Substitutions in a minibinder directed at YafQ

The target was the bacterial mRNA interferase YafQ.

Target sequence: MNKLRTLLSLLIEEKSLPRHYCDHPLKGDWVGYHDIHIEPDWLLIYRIEGDKLHLIRTGTHSDLFKD

Starting binder sequence: QRRRKQMVVTLEASVRDKKTGRRYRSRAIATIDAKTRTAVVTVQSNDPALNGLRADKKDLTVTELPNGVRIEVPGRGPLDIPPSAKEIALFIYQ

Co-folded model of the target and the binder:
């Protein structure tokens, strides 16, 4: 609970993210989106569009990236 | 320092009807004012009972379940959010 709330507050306020969140851009079909690790296997896929913060998907790596 | 004005959240759920075996997929999209935290929720679904649902956040009943979150409006079928999205759902709807 607190980990997600902390992360969302940082994203909304446009503050720098601590490195342990492993924020990185995605490739392929998800170009333009970012992946953040709330926990090692709890990911958040998001995108910035002007003044909007888009939270697209969250879940385990398996949940988000079914091959 | 610039701050975001809106938060847009997409929550997805999938459920199988035990009677028919049909799989229903739903997408709930919440548009939340970042300052006031007021929100409008819309649902896109192949379940006719849920498709086209539009509600203000204040009109939703949100129930924490052991393995997820239940979101419902009176007179409509429930939308059960899976455990992988439970924390986002609780953050938004409480």
């Amino acid at each position: 609970m607190n980990k997600l709330r902390t992360l969302l507050s940082l994203l909304i306020e446009e503050k720098s993210l601590p490195r342990h969140y492993c924020d990185h851009p995605l490739k392929g079909d998800w170009v333009g989106y970012h992946d953040i690790h709330i926990e090692p296997d709890w990911l958040l896929i998001y995108r910035i569009e002007g003044d909007k913060l888009h939270l697209i998907r969250t879940g385990t790596h398996s949940d988000l990236f079914k091959d | 320092q610039r701050r975001r004005k809106q938060m847009v959240v997409t929550l997805e759920a999938s459920v199988r009807d035990k009677k028919t075996g049909r799989r229903y997929r739903s997408r709930a999209i919440a548009t939340i004012d970042a300052k006031t935290r007021t929100a409008v929720v819309t649902v896109q679904s192949n379940d006719p009972a849920l498709n086209g649902l539009r509600a203000d956040k204040k009109d939703l009943t949100v129930t924490e379940l052991p393995n997820g979150v239940r979101i419902e409006v009176p007179g409509r079928g429930p939308l059960d959010i899976p455990p992988s999205a439970k924390e986002i759902a609780l953050f938004i709807y409480q």

All structures and binding outcomes described here were computational predictions, and none was measured in an experiment.

The starting binder served as the first template, meaning the best design so far, from which a variant was made and against which it was judged. With lysine in place of Val8 and aspartate in place of Phe91, the binder was classified by prediction as having reduced affinity. Val8 had rested against target Lys52 and His54, and Phe91 against target Arg5 and Leu8. The variant could not be placed reliably on YafQ. Both substitutions put a charge where a nonpolar side chain had packed, and either could have been responsible.

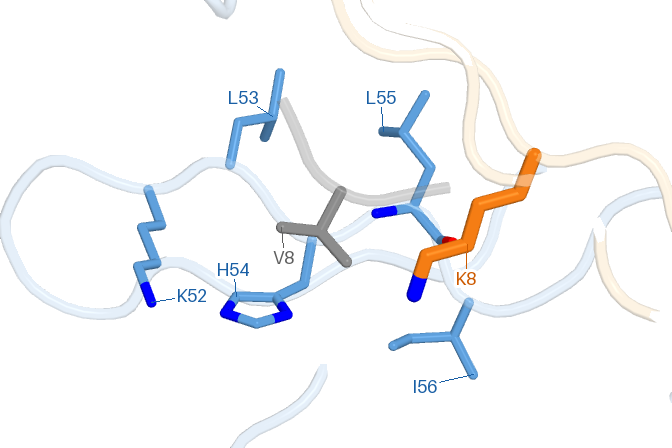
Lysine (orange) in place of Val8 (gray), overlaid on the template's pose, with target residues Lys52 to Ile56 in blue. These views use one predicted model apiece and draw its polar contacts as dashes; a bond that most other predictions lack is treated as absent in the text.

A variant with alanine in place of Lys5 and isoleucine in place of Thr10, modelled with the target, appeared to be a weaker binder. The original residues had formed main-chain hydrogen bonds with target Asp51 and Leu55, respectively. Such bonds do not require a particular side chain, and with no dependable model of the new complex, the decline went unexplained.

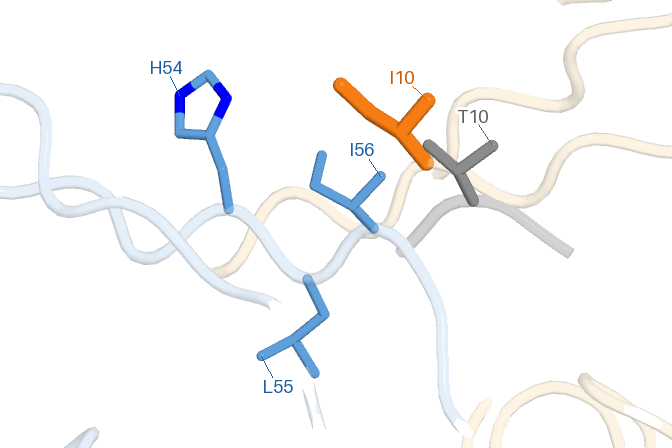
Isoleucine in place of Thr10, with target His54, Leu55 and Ile56.

After leucine was put in place of Ile88, predicted affinity was much higher. From the binder's helix, isoleucine had reached only target Thr58, whereas leucine also met Leu55 and Arg57. Leucine branches farther from the backbone, which may have fitted this target strand better. Elsewhere, binder Ser84 gained a backbone hydrogen bond to target Thr58, and binder Met7 lost contact with target Leu55. This variant became the template.

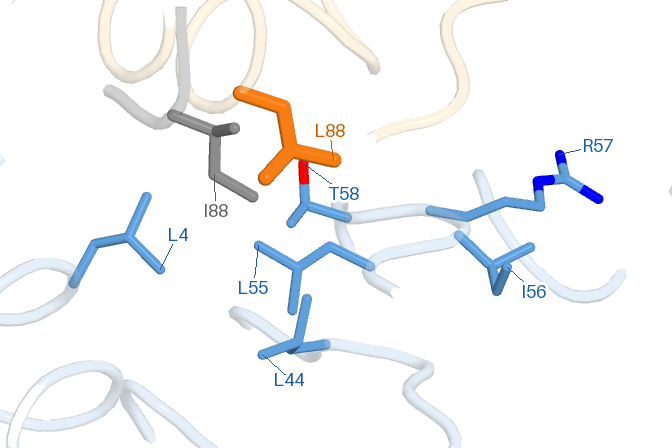
Leucine in place of Ile88, with target Leu4, Leu44 and Leu55 to Thr58.

What glycine in place of Arg4 and leucine in place of Met7 did was reduce predicted binding sharply. Arg4, in the binder's N-terminal loop, had lain against target Ile12, Glu14, Ile48 and Asp51, forming a salt bridge with Glu14 and hydrogen bonds to the Ile12 and Gly50 backbones. Glycine held no lasting contact. At binder position 7, leucine kept target Leu53 and exchanged Ile12 for Leu55. Losing the arginine's network was a plausible cause, although the two effects were not separated.

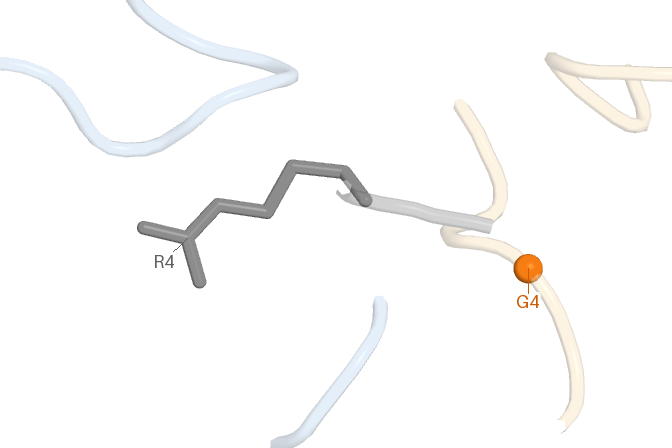
Glycine in place of Arg4, with the template overlaid on the variant's pose.

Threonine in place of both Ala34 and Phe91 had the following effect: predicted affinity rose greatly. Binder loop position 34 touched target Ile12 before and after. On the binder's helix, Thr91 met target Leu4 and Arg5, where phenylalanine had met Arg5 and Leu8. Binder Arg3 gained a salt bridge with target Glu13, and Met7 reached target Leu8 and Leu55, while Leu88 lost target Leu55 and Arg57 and the Ser84 hydrogen bond disappeared. The gain may have reflected this broader resettling and could not be assigned to either threonine. Both were carried forward.

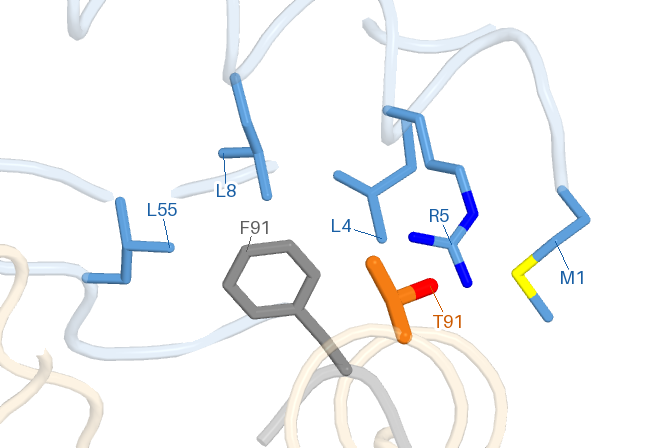
Threonine in place of Phe91, with target Met1, Leu4, Arg5, Leu8 and Leu55.

The combination of leucine in place of Val69 and phenylalanine in place of Ala85 was classified as affinity-enhancing in the prediction. Ala85 had only grazed target Thr58, whereas Phe85 lay against target Arg57, whose long side chain and flat charged group can suit an aromatic ring. Binder Leu88 regained target Leu55 and Arg57 but lost Leu4, Val8 regained target Lys52, and Thr91 lost target Arg5. Binder position 69 made no persistent target contact with either residue, although an effect through the fold remained possible. Both substitutions entered the template.

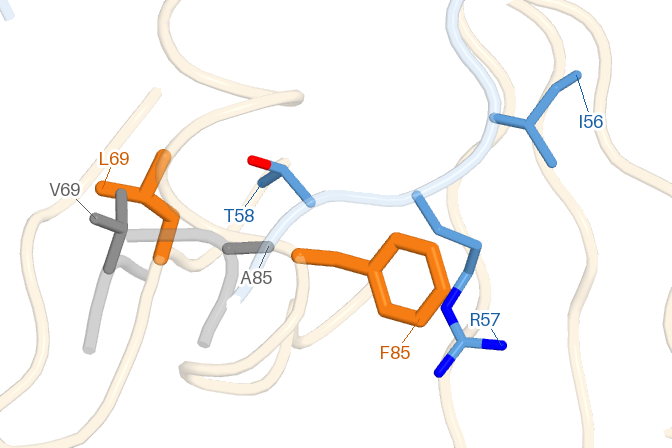
Phenylalanine in place of Ala85 and leucine in place of Val69, with target Ile56, Arg57 and Thr58.

Modelled with leucine in place of Val9 and arginine in place of Glu87, the binder seemed to bind far more weakly. These positions still touched target Leu55 and Trp42, respectively. However, binder Thr10 lost its main-chain hydrogen bond with target Leu55, Phe85 left target Arg57, and Arg37 came close to the similarly charged target Arg5. Extra bulk on the strand or the charge reversal on the helix may have shifted the binder.

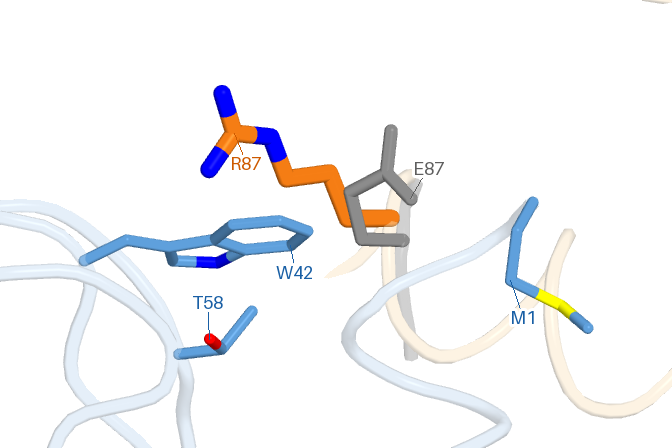
Arginine in place of Glu87, with target Met1, Trp42 and Thr58.

With arginine in place of Met7, computed affinity was much lower. Methionine had sat among target Leu8, Leu53 and Leu55, a hydrophobic patch spanning a helix and a strand. No trustworthy arrangement of the new complex emerged, but the cost of burying a charge among leucines offered a likely explanation.

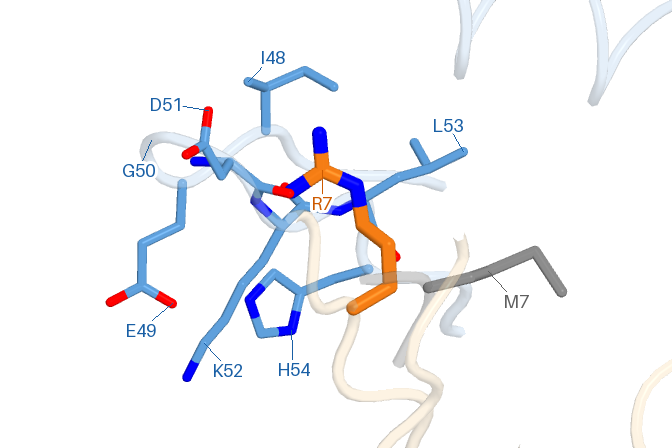
Arginine in place of Met7, overlaid on the template's pose, with target Ile48 to His54.

The net effect of leucine in place of Met7 and valine in place of Phe85 was to reduce predicted binding greatly. Leu7 retained target Leu53 and Leu55 but did not reach Leu8, and Val85 lacked the ring's contact with target Arg57. Binder Leu88 also lost target Leu55 and Arg57. Both replacements were nonpolar but shorter, suggesting that reach mattered at one or both sites.

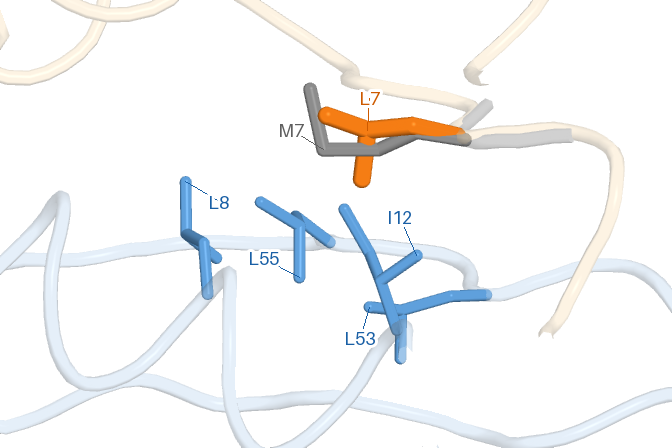
Leucine in place of Met7, with target Leu8, Ile12, Leu53 and Leu55.

Tyrosine in place of Val8 affected the binder as follows: it lowered predicted affinity steeply. Valine had fitted against target Lys52 and His54 while its backbone paired with target Leu53 and Leu55. The variant's position on YafQ was uncertain, so it could only be inferred that a large ring interfered with this close strand pairing.

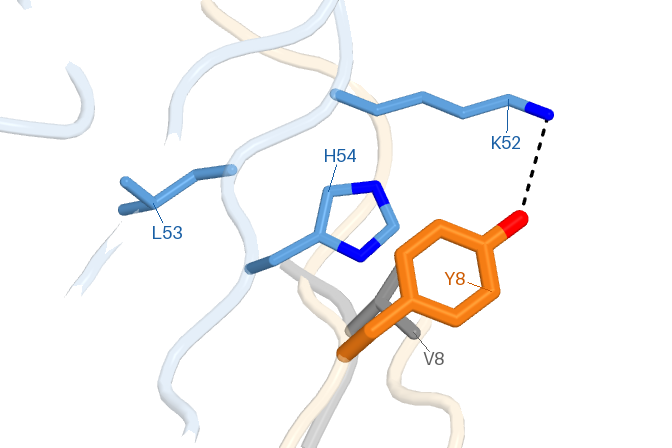
Tyrosine in place of Val8, with target Lys52, Leu53 and His54.

Leucine in place of Arg3, together with histidine in place of Gln94, was predicted to be strongly affinity-reducing. Arg3 had touched target Ile12 and formed a salt bridge with Glu13, whereas leucine merely rested against Glu13. At the binder's other end, Gln94 had contacted target Met1 and Arg5, while histidine only brushed Arg5. Either the lost charge pair or the looser terminal packing could have accounted for the result.

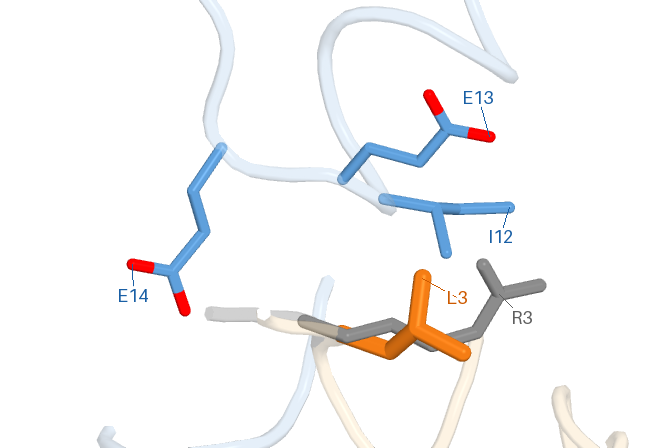
Leucine in place of Arg3, with target Ile12, Glu13 and Glu14.

The variant with lysine in place of Arg4 and leucine in place of Phe85 appeared, in the modelled complex, to be a much weaker binder. Lysine preserved the salt bridge with target Glu14 but not the hydrogen bond to the Gly50 backbone. Leu85 only skimmed target Thr58, and neither it nor binder Leu88 contacted target Arg57. Conserving charge at one site and hydrophobicity at the other was apparently insufficient.

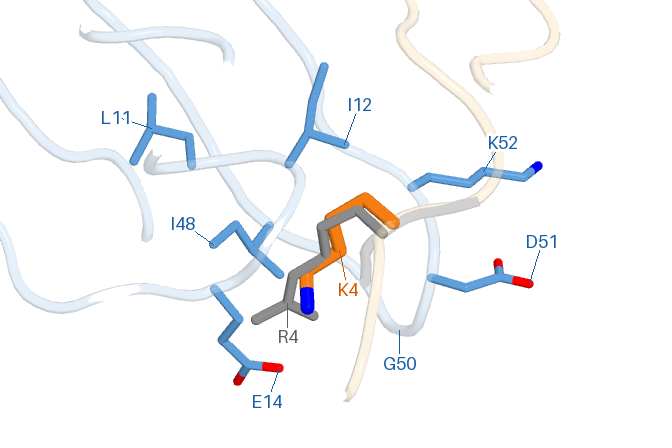
Lysine in place of Arg4, with target Ile12, Glu14, Ile48, Gly50 and Asp51.

After alanine was put in place of Arg4 and isoleucine in place of Phe85, expected affinity was far lower. Alanine kept only the packing and main-chain hydrogen bond with target Ile12, giving up the salt bridge and the reach to the Gly50 loop. Ile85 met target Thr58 instead of Arg57, and binder Leu88 lost target Leu55 and Arg57. Both ends of the interface had thinned, and either might have driven the decline.

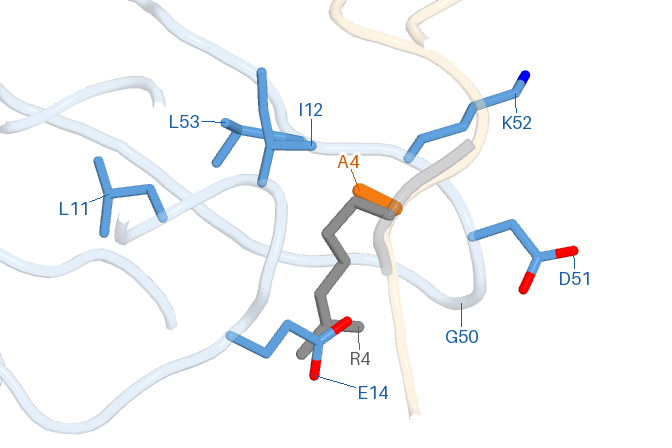
Alanine in place of Arg4, with target Ile12, Glu14, Gly50 and Asp51.

What methionine in place of Gln6 and proline in place of Leu90 did was cut predicted binding severely. Gln6 had lain against target Lys52 and paired through its backbone with Asp51 and Leu53, while Leu90 had scarcely reached target Met1. No reliable complex was obtained. Proline lacks the amide hydrogen used in helical hydrogen bonding and may have distorted the binder's helix, although a contribution from position 6 was not excluded.

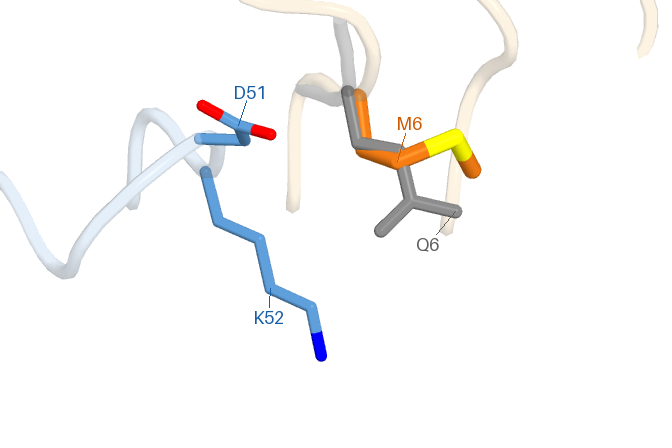
Methionine in place of Gln6, with target Asp51 and Lys52.

Histidine in place of Gln6 and tryptophan in place of Leu88 gave this result: computed affinity fell a long way. His6 kept the strand pairing but no longer rested on target Lys52. Trp88 retained target Leu55 and Thr58, added Leu44 and Ile56, and lost Arg57, while binder Thr91 parted from target Leu8. The bulky ring may have displaced the helix, but its effect could not be distinguished from that of the histidine.

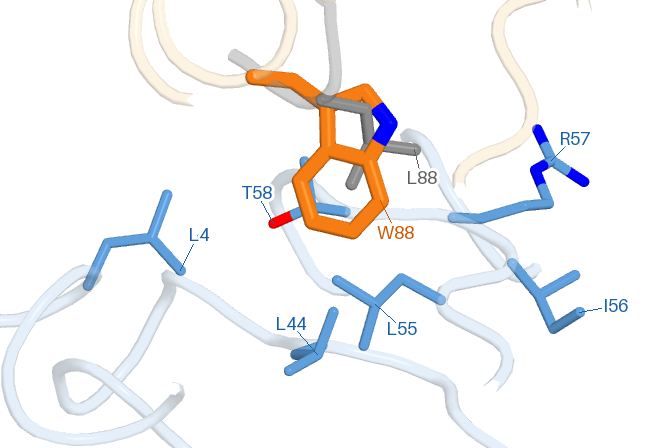
Tryptophan in place of Leu88, with target Leu4, Leu44 and Leu55 to Thr58.

The pairing of alanine in place of Val9 with arginine in place of Glu87 was classified by prediction as strongly affinity-reducing. Contacts with target Leu55 and Trp42 persisted, but binder Val8, Leu88 and Thr91 lost target Lys52, Arg57 and Leu8, respectively. Arg87 had now fared poorly alongside both a larger and a smaller residue at position 9. This was consistent with an unfavorable charge reversal, a narrow size preference at position 9, or both.

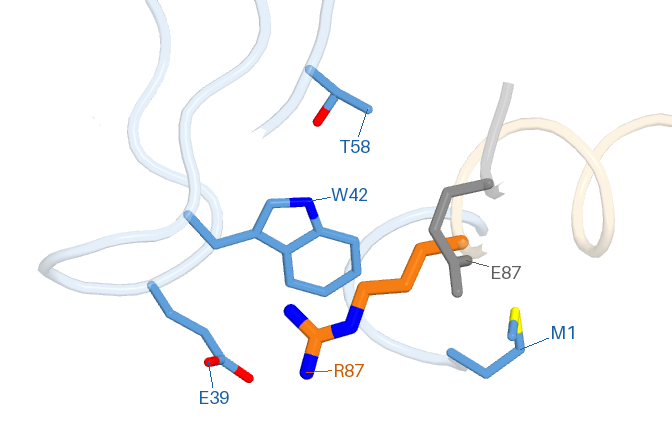
Arginine in place of Glu87, with target Met1, Glu39, Trp42 and Thr58.

Modelled with serine in place of Val8, the design was seemingly a far weaker binder. Serine maintained the backbone pairing with target Leu53 and Leu55 and added a hydrogen bond to His54, but lacked valine's packing against Lys52 and His54. Taken with the tyrosine and lysine variants, this suggested a preference for a compact, nonpolar, strand-favoring side chain, for which a new polar bond did not compensate.

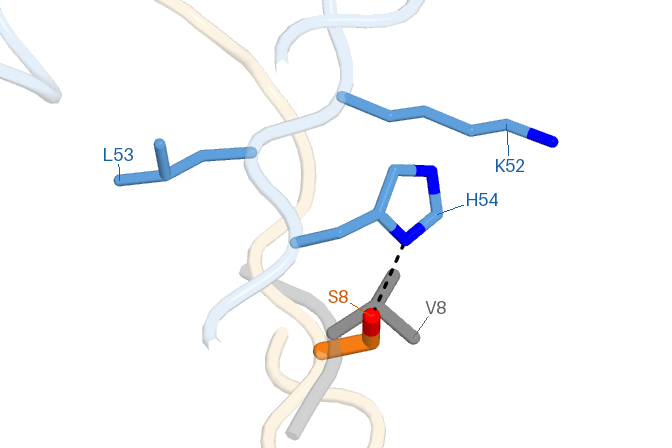
Serine in place of Val8, with target Lys52, Leu53 and His54.

With lysine in place of Arg4 as the sole substitution, predicted affinity was much lower. Lysine kept the salt bridge with target Glu14, the main-chain bond with Ile12 and all of arginine's packing partners, and it also touched target Leu53. Only the hydrogen bond to the target Gly50 backbone disappeared. Arginine's broad guanidinium group can engage an acid and a backbone carbonyl together, which may have explained why charge alone fell short.

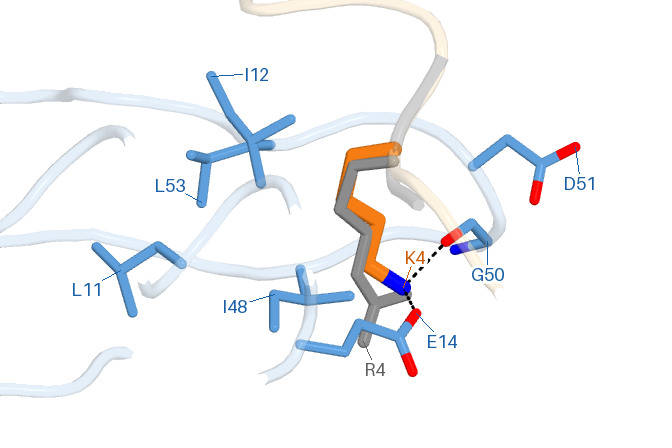
Lysine in place of Arg4, with target Ile12, Glu14, Gly50, Asp51 and Leu53.

The best design overall carried threonine in place of Ala34 and Phe91, leucine in place of Val69 and Ile88, and phenylalanine in place of Ala85. It was predicted to bind far better than the starting design, and its interface was modelled with confidence.

Final binder sequence: QRRRKQMVVTLEASVRDKKTGRRYRSRAIATIDTKTRTAVVTVQSNDPALNGLRADKKDLTVTELPNGLRIEVPGRGPLDIPPSFKELALTIYQ

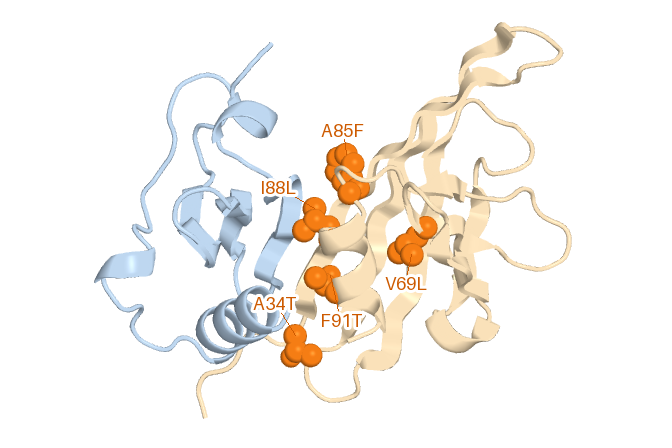
The whole final complex, with YafQ in pale blue, the binder in pale orange and the side chains that differ from the start as orange spheres.

Overall, the predictions favored a binder whose residues 5 to 10 paired through the backbone with target Asp51 to Leu55. Along that stretch they favored a long, flexible, nonpolar methionine at position 7 for the target's leucine patch and a compact valine at position 8 beside target Lys52 and His54. Just before it, they favored arginine at position 4, linking target Glu14 to the Gly50 backbone. On the binder's helix, leucine was preferred to isoleucine at position 88, facing target Leu55, Arg57 and Thr58. Support for binder Phe85 against target Arg57, Arg3 against target Glu13, Thr34 against target Ile12 and Thr91 against target Leu8 came only from paired substitutions, as did that for keeping binder Gln6, Val9 and Glu87.

The predictions weighed most directly against arginine at binder position 7, a bulky aromatic or small polar residue at position 8, and even the conservative lysine at position 4. Less conclusively, they disfavored aliphatic replacements for Phe85, arginine at position 87, tryptophan at position 88 and proline within the binder's helix.